# Designing a minibinder for a bacterial FlgD/Vpr Ig-like domain

The target is a bacterial FlgD/Vpr Ig-like domain-containing protein, and the sequence used here may be just one domain of it. Its binding site spans several strands and neighbouring loops.

Target sequence: MLTIDEDVLPEDFALHQNYPNPFNPTTQIQYDLPEDQFVNIVIYDVMGRNIRNLMNVNQTAGYHVIRWDARNDMGEGVAAGMYIYTIQAGEFNASKKMVLLK

The binder has 66 residues, with an N-terminal loop followed by two helices.

Starting design: SSYAYDPSFASPEEFIREGRKLVKDNRRLMANSGASAFIRRMMREFFDEFEQFLDEFEAKVRRARQ

The predicted pose of the binder on its target:
């Protein structure tokens, strides 16, 4: 039986739930790009304060993973609690919630 | 489920205790904050979801000890 084994690009933009969740101190955030795009990923606290700018670059179409280590832009560990991660990739915008539990 | 036990905790009991403390502390913060009613409702739903996970996990732990 012939099998055609090709990497299949994502059909749609997507932001996935982080893993592990809860996490301490490292979690993975997966996202899908069906086309090349400038990607911006930001972590906020529940009050909407910007905690970490994780991603701000052009990326190729594909399945992507980025990690967060529970540190702010100053390299300081943040408090246990709830955080929100957001993606903007062209017109695609999404957010999800994650729990840092120490 | 969006949540899973973190085996780096010393015990399942410690994980549950710390999880419940987090929910309690964040509910208190939101009750005392100036956040809009919409934001408060969204966060309350999230905390309830995580608390439900903790309840289910605790039940599993109790069964495993029989």
């Amino acid at each position: 039986m012939l099998t055609i084994d090709e990497d299949v690009l994502p059909e749609d933009f997507a932001l996935h739930q982080n893993y592990p969740n809860p996490f301490n101190p490292t979690t993975q955030i997966q996202y899908d790009l069906p086309e090349d795009q400038f990607v911006n990923i930001v972590i906020y606290d529940v009050m909407g304060r910007n905690i970490r700018n994780l991603m701000n670059v052009n990326q190729t179409a594909g399945y992507h993973v980025i990690r967060w280590d529970a540190r702010n832009d100053m390299g300081e560990g943040v408090a246990a609690g709830m955080y929100i991660y957001t993606i903007q990739a062209g017109e695609f915008n999404a957010s999800k919630k994650m729990v840092l539990l120490k | 489920s969006s949540y899973a036990y973190d085996p780096s905790f010393a015990s399942p009991e410690e994980f549950i205790r710390e999880g419940r403390k987090l929910v309690k502390d964040n509910r208190r913060l939101m009750a005392n904050s100036g956040a809009s009613a919409f934001i408060r409702r969204m966060m309350r739903e999230f905390f309830d979801e995580f608390e439900q996970f903790l309840d289910e996990f605790e039940a599993k732990v109790r069964r495993a000890r029989q």

Every structure and binding outcome here is a computer prediction, not a measurement. Each step makes one change to the binder and compares the result with the reference, the best design so far. Residues belong to the binder unless identified as the target's.

1. Y3, in the N-terminal loop, rests against target N21 and P22. Is binding worse or better with Y3P? It is predicted to be far worse, and the starting design remains the reference. The variant cannot be placed reliably on the target. Aromatic rings often stack well against proline, so losing the ring beside target P22 is a plausible cause.

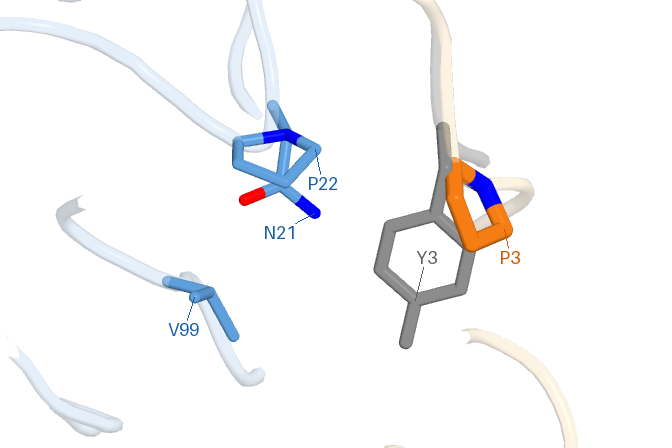
Y3P beside target N21, P22 and V99, with the old side chain in gray, the new one in orange and target residues in blue. Only one of the repeated predictions is pictured each time, with dashes for its possible hydrogen bonds; only those that persist from model to model count as bonds in the text.

2. F9, further along the loop, lies against target L101 and K102. How does the F9E variant bind compared with the reference? Much more weakly, by prediction, so the change is dropped. No dependable bound arrangement emerges. Glutamate might seem a natural partner for the target's lysine, but any attraction probably fails to repay the loss of nonpolar contact with the leucine.

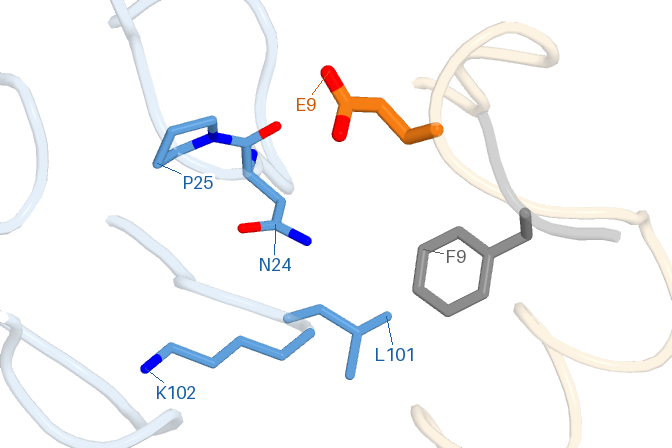
F9E, laid onto the earlier design's pose, with target N24, P25, L101 and K102.

3. Y3N puts a small amide in place of the ring that meets target N21 and P22. What is the verdict? Strongly detrimental to predicted binding, so tyrosine stays. The variant's position on the target is uncertain. Asparagine can form hydrogen bonds as tyrosine can, which suggests that the broad ring is what it lacks.

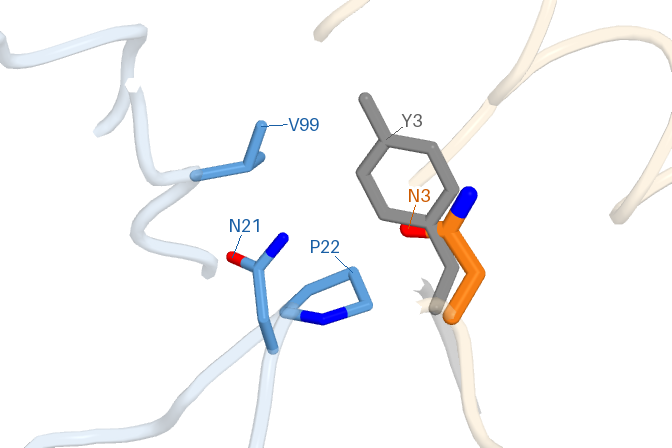
Y3N with target N21, P22 and V99.

4. S2, near the start of the loop, touches target Q17 and makes a backbone hydrogen bond to target N21. What is the expected outcome of S2P? Probably improved binding, and this variant becomes the reference. P2 keeps both interactions. Nearby, Y3 gains contact with target V99 and D6 with target P20, while F9 trades target K102 for P22. Proline restricts the backbone and may hold the loop in a shape that suits this surface.

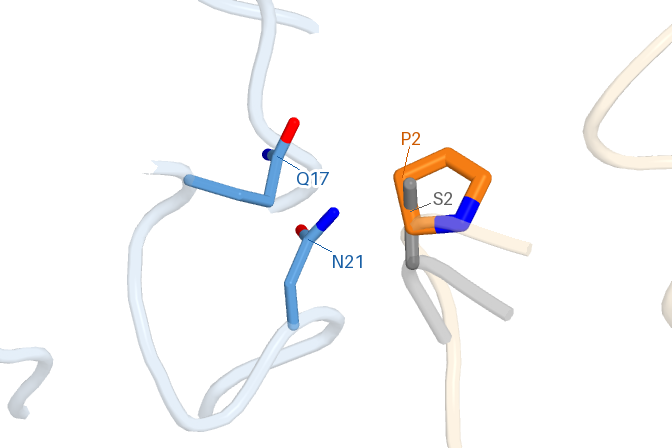
S2P with target Q17 and N21.

5. G19, in the first helix, only grazes target L101. Does G19F raise binding? It does not; predicted binding falls steeply, and glycine is kept. No trustworthy complex is available to inspect. Position 19 lies between F15 and L22, which both already touch the target's leucine, so there may be no room for another ring.

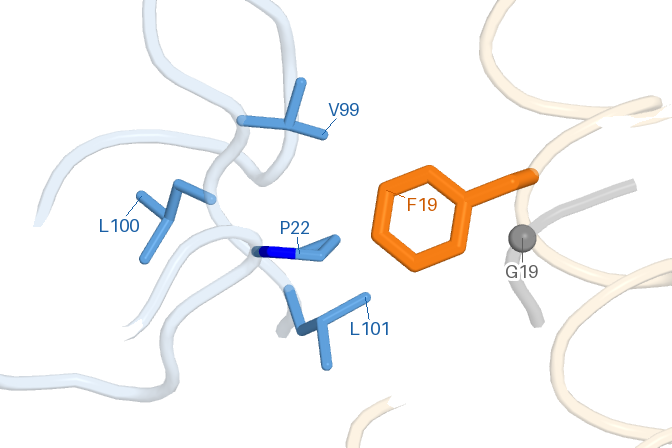
G19F with target P22, V99, L100 and L101.

6. L22, also in the first helix, sits against target A80, G81 and L101. Should L22S go into an affinity-maturation round? No; it is predicted to undermine binding severely. The variant finds no clear placement. Serine is short and polar, and probably cannot cover this nonpolar patch as leucine does.

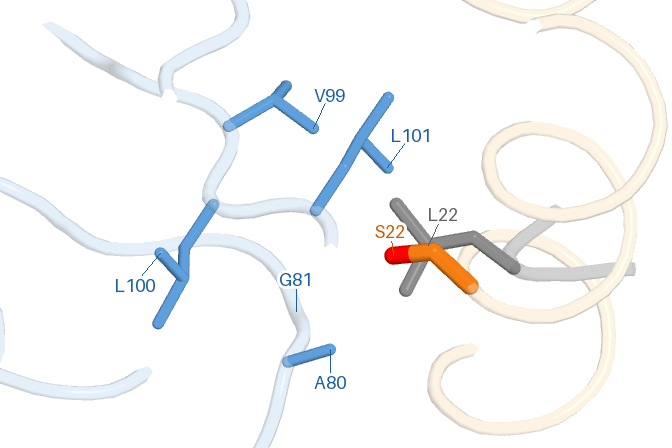
L22S with target A80, G81, V99, L100 and L101.

7. F15, in the first helix, spans target P22 and L101. Is binding worse or better with F15Y? The prediction is far worse, so phenylalanine remains. How this variant would dock is unresolved. Tyrosine adds only a hydroxyl, but in a snug nonpolar space that group may clash, or be buried without a hydrogen-bond partner.

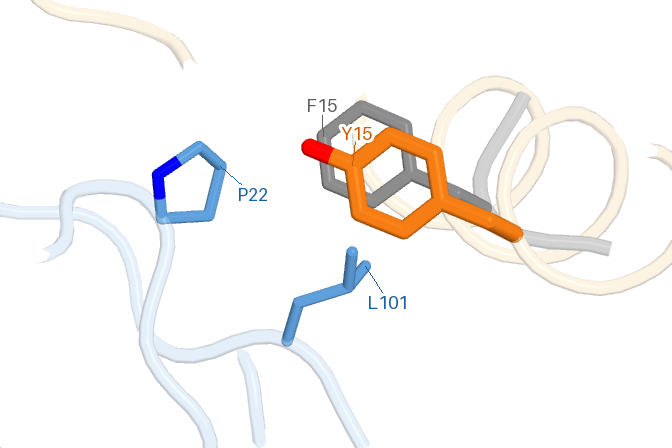
F15Y with target P22 and L101.

8. L22F enlarges the side chain that covers target A80, G81 and L101. How does this variant compare with the reference? It is expected to bind much more weakly and is set aside. No convincing bound structure results. With serine also faring badly, the position seems to need a particular size and shape as well as nonpolar character.

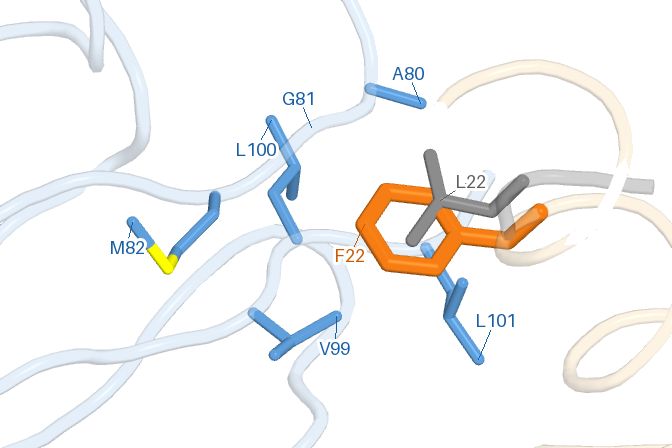
L22F with target A80, G81, M82, V99, L100 and L101.

9. Y3 now contacts target N21, P22 and V99. What is the verdict on Y3E? Highly detrimental to computed binding, and the reference stands. The variant has no reliable docking position. Glutamate removes the ring and brings a charge toward the target's proline and valine, which would offer it little in return for lost water.

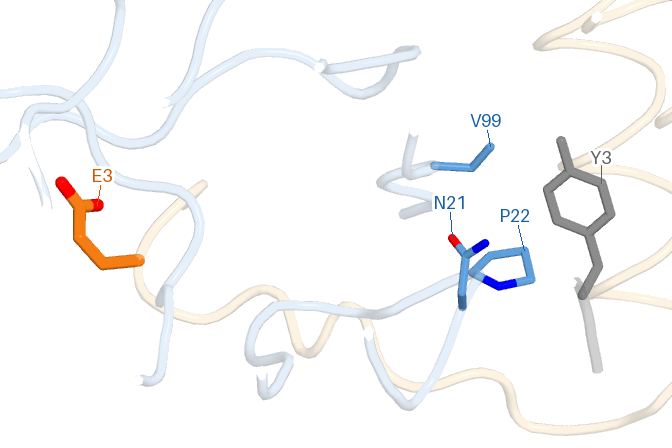
Y3E, laid onto the earlier design's pose, with target N21, P22 and V99.

10. In the reference, F9 nestles among target P22, F23, N24 and L101. What is the expected outcome of F9R? Probably diminished binding, so the change is left out. R9 hydrogen-bonds to the backbone of target L101 but loses the ring's packing. L22 and N26 gain contacts around target M82, while D6 leaves target P20 and A35 leaves target M47. As with glutamate, a charged side chain appears a poor substitute for this phenylalanine.

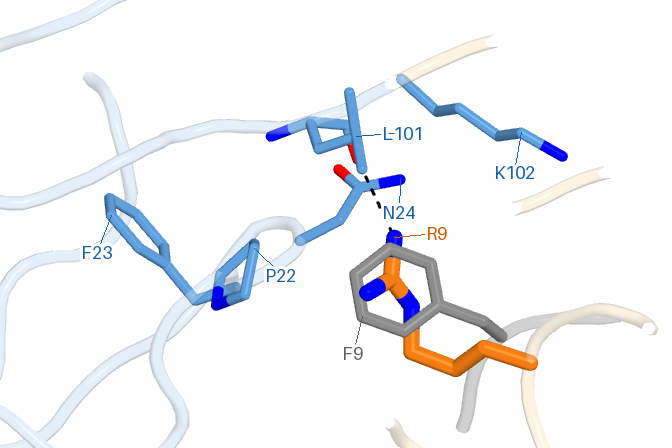
F9R with target P22, F23, N24, L101 and K102.

11. E18, in the first helix, leans on target L101. Does reversing its charge with E18K raise binding? It does in the prediction, and the new reference carries both S2P and E18K. K18 lies against target K102 and hydrogen-bonds to its backbone. D6 gains a hydrogen bond to target Y19, I39 meets target M47 and M42 meets target K97, though some contacts lapse, including that of Y3 with target N21. Lysine can donate a hydrogen bond to a backbone oxygen, which charged glutamate cannot, and this may explain the gain.

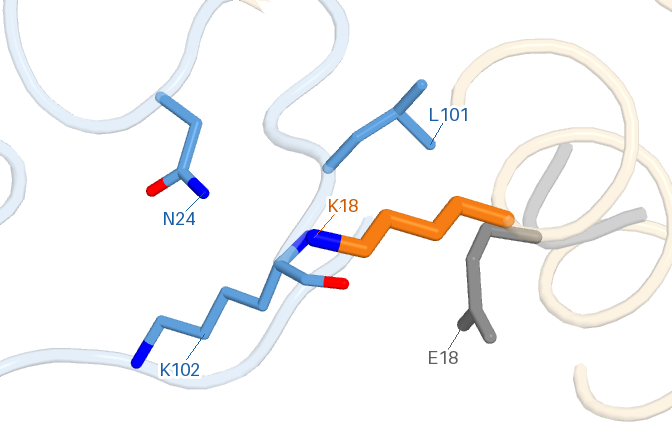
E18K with target N24, L101 and K102.

12. E58, in the second helix, has no lasting contact with the target. Should E58D go into an affinity-maturation round? It is optional; predicted binding is about the same, and the reference keeps glutamate. D58 makes no lasting contact either, although K18 picks up target L101. Shortening a side chain outside the interface while keeping its charge probably alters little that matters.

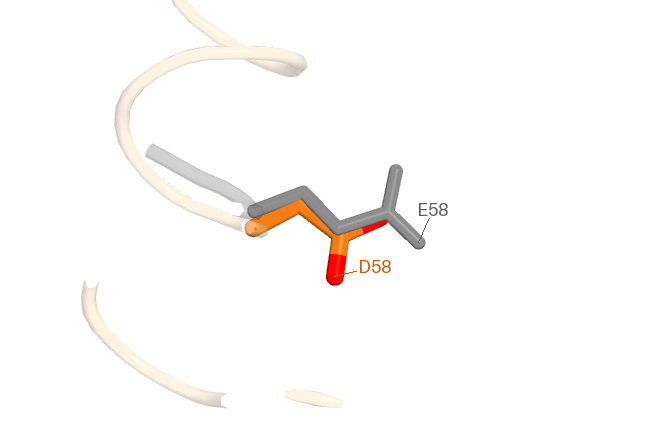
E58D, with no target residue close enough to be drawn.

13. In the present reference, Y3 rests only on target P22. Is binding worse or better with Y3E in this setting? Far worse again, by prediction, and tyrosine is retained. The variant cannot be positioned with any certainty. A residue with few partners can still matter, and the ring's contact with the target's proline seems to be such a case.

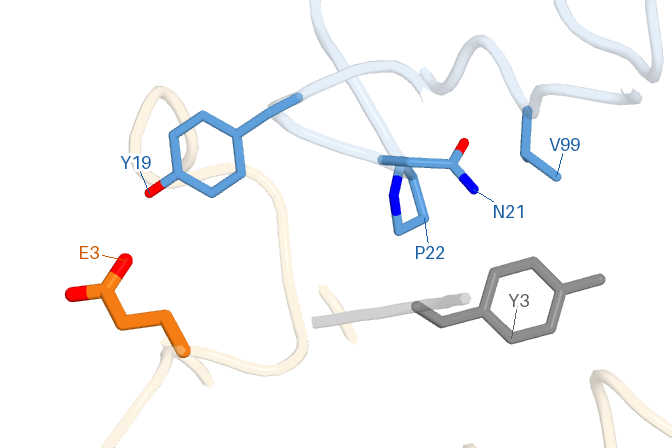
Y3E, laid onto the earlier design's pose, with target Y19, N21, P22 and V99.

14. D6, in the N-terminal loop, hydrogen-bonds to target Y19 and touches target P20. How does the D6E variant bind compared with the reference? It is modelled as binding more weakly, so aspartate stays. E6 only brushes those two residues. Some contacts form elsewhere, but A35 and I39 lose target M47, and M42 loses target K97. Since the charge is unchanged, the extra length probably spoils the local fit.

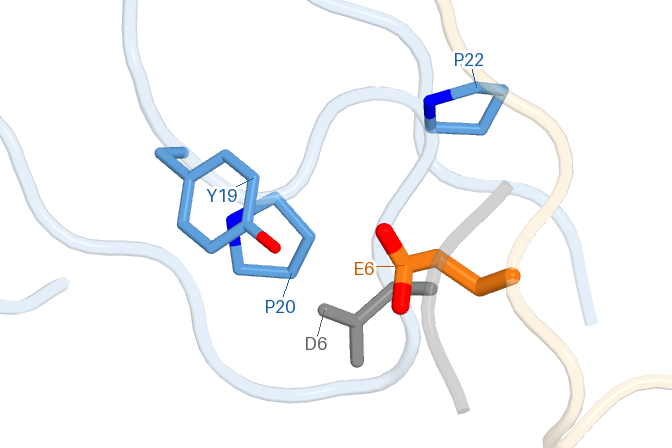
D6E with target Y19, P20 and P22.

15. Y3R puts a long, positive side chain where tyrosine meets target P22. What is the verdict? Very detrimental to predicted binding, so the change is discarded. Once more, no well-defined complex emerges. Proline, asparagine, glutamate and arginine all fare badly here, which points to the missing ring more than to any particular charge.

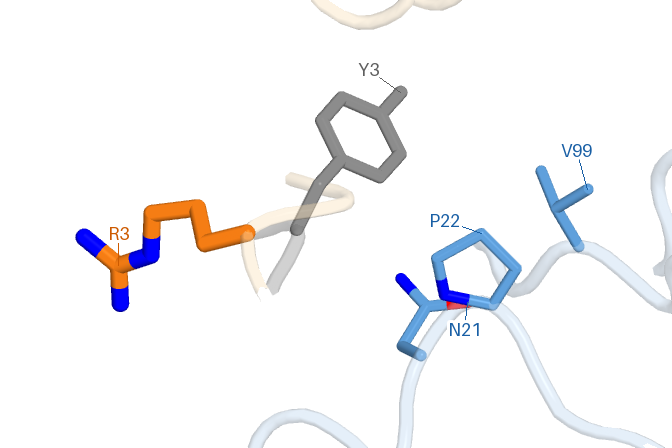
Y3R with target N21, P22 and V99.

16. F46, in the second helix, lies across M82, K97 and V99 on the target's strands. What is the expected outcome of F46E? Probably diminished binding, and the reference is unchanged. E46 still touches target M82 and K97 and forms a salt bridge with the lysine, but loses target V99. The cost of holding a carboxylate against a partly nonpolar surface may outweigh the salt bridge.

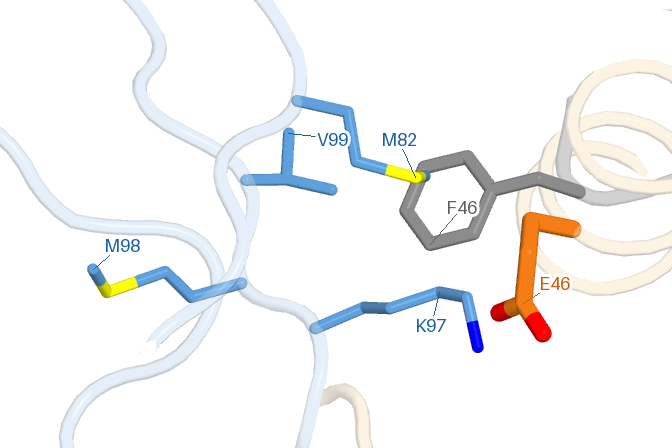
F46E with target M82, K97, M98 and V99.

17. F46G removes that same side chain from target M82, K97 and V99 altogether. Does it raise binding? It is predicted to, and F46G joins S2P and E18K in the reference. G46 scarcely reaches target M82 and K97, and the binder shifts on the target. Y3 gains target N21, K18 gains target L101 and L22 gains target V99, while D6 loses target Y19 and P20, and I39 loses target M47. Glycine may let the binder settle in a way that neither phenylalanine nor glutamate allows, though the contacts alone do not explain the gain.

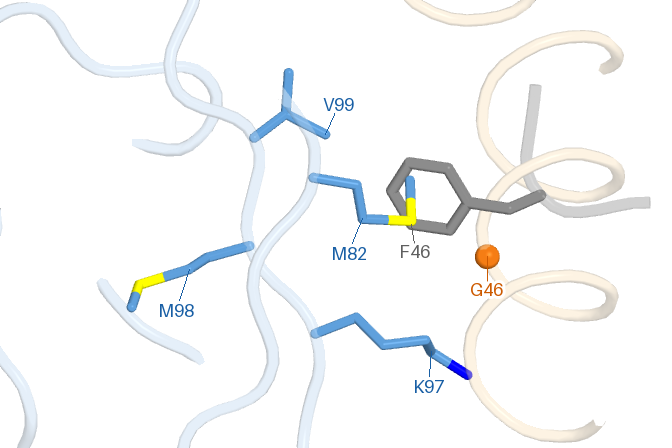
F46G with target M82, K97, M98 and V99.

18. I39, in the second helix, now sits against target G48 and I84. Should I39S go into an affinity-maturation round? It is optional; computed binding seems unaffected, and the reference keeps isoleucine. S39 makes only faint contact with target I84. N26 gains target G81, F9 exchanges target F23 and N24 for K102, and K18 loses target L101. Either the isoleucine contributes little or the rearrangement makes up for it.

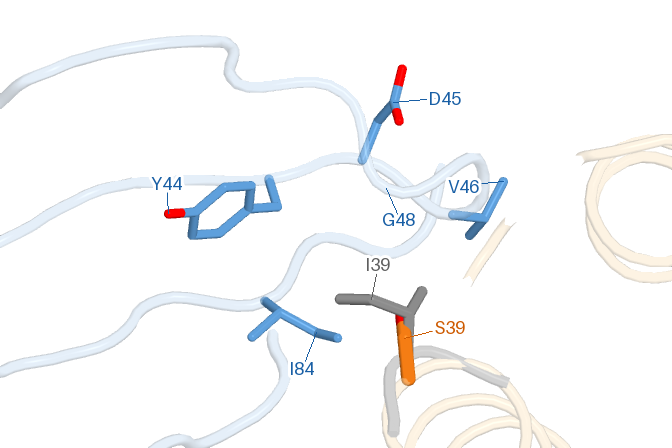
I39S with target Y44, D45, V46, G48 and I84.

The best design overall is the variant from step 17. It carries S2P, E18K and F46G, and is predicted to bind far better than the starting design, with a confidently modelled interface.

Final design: SPYAYDPSFASPEEFIRKGRKLVKDNRRLMANSGASAFIRRMMREGFDEFEQFLDEFEAKVRRARQ

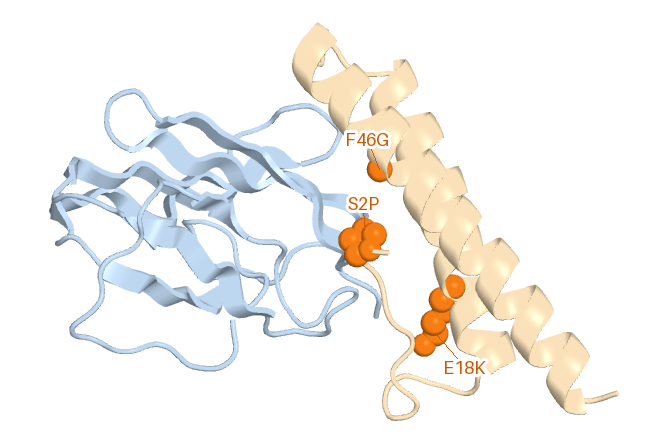
The whole final complex, with the target in pale blue, the binder in pale orange and the side chains that differ from the start as orange spheres.

What does this target want from a binder? Above all, the predictions favor closely fitted, largely nonpolar side chains around target P22, V99 and L101: tyrosine at binder position 3, phenylalanine at 9 and 15, and leucine at 22, with glycine leaving room at 19. At the edges of this patch they favor proline at 2 and lysine at 18, which reaches the backbone of target K102. The backbones of P2 and A4 fasten the loop to target N21.

Over the target's strands, the predictions prefer glycine at binder position 46 to phenylalanine or glutamate. Around it, M42, M43, F47 and F50 cover a surface that includes target V46, M82, I84 and V99. N26 hydrogen-bonds to the backbone of target M82, and E45 and E49 form salt bridges with target K97. No step tests these surrounding residues, so their individual worth is unknown. Serine at 39 and aspartate at 58 appear tolerated.

The predictions argue against giving up the rings at positions 3 and 9, adding a hydroxyl at 15, putting a bulky side chain at 19, or replacing the leucine at 22 with something small and polar or large and aromatic. They also disfavor lengthening D6 when it is bonded to target Y19. A new hydrogen bond or salt bridge does not ensure better predicted binding, especially when it puts a charge against the nonpolar part of this site.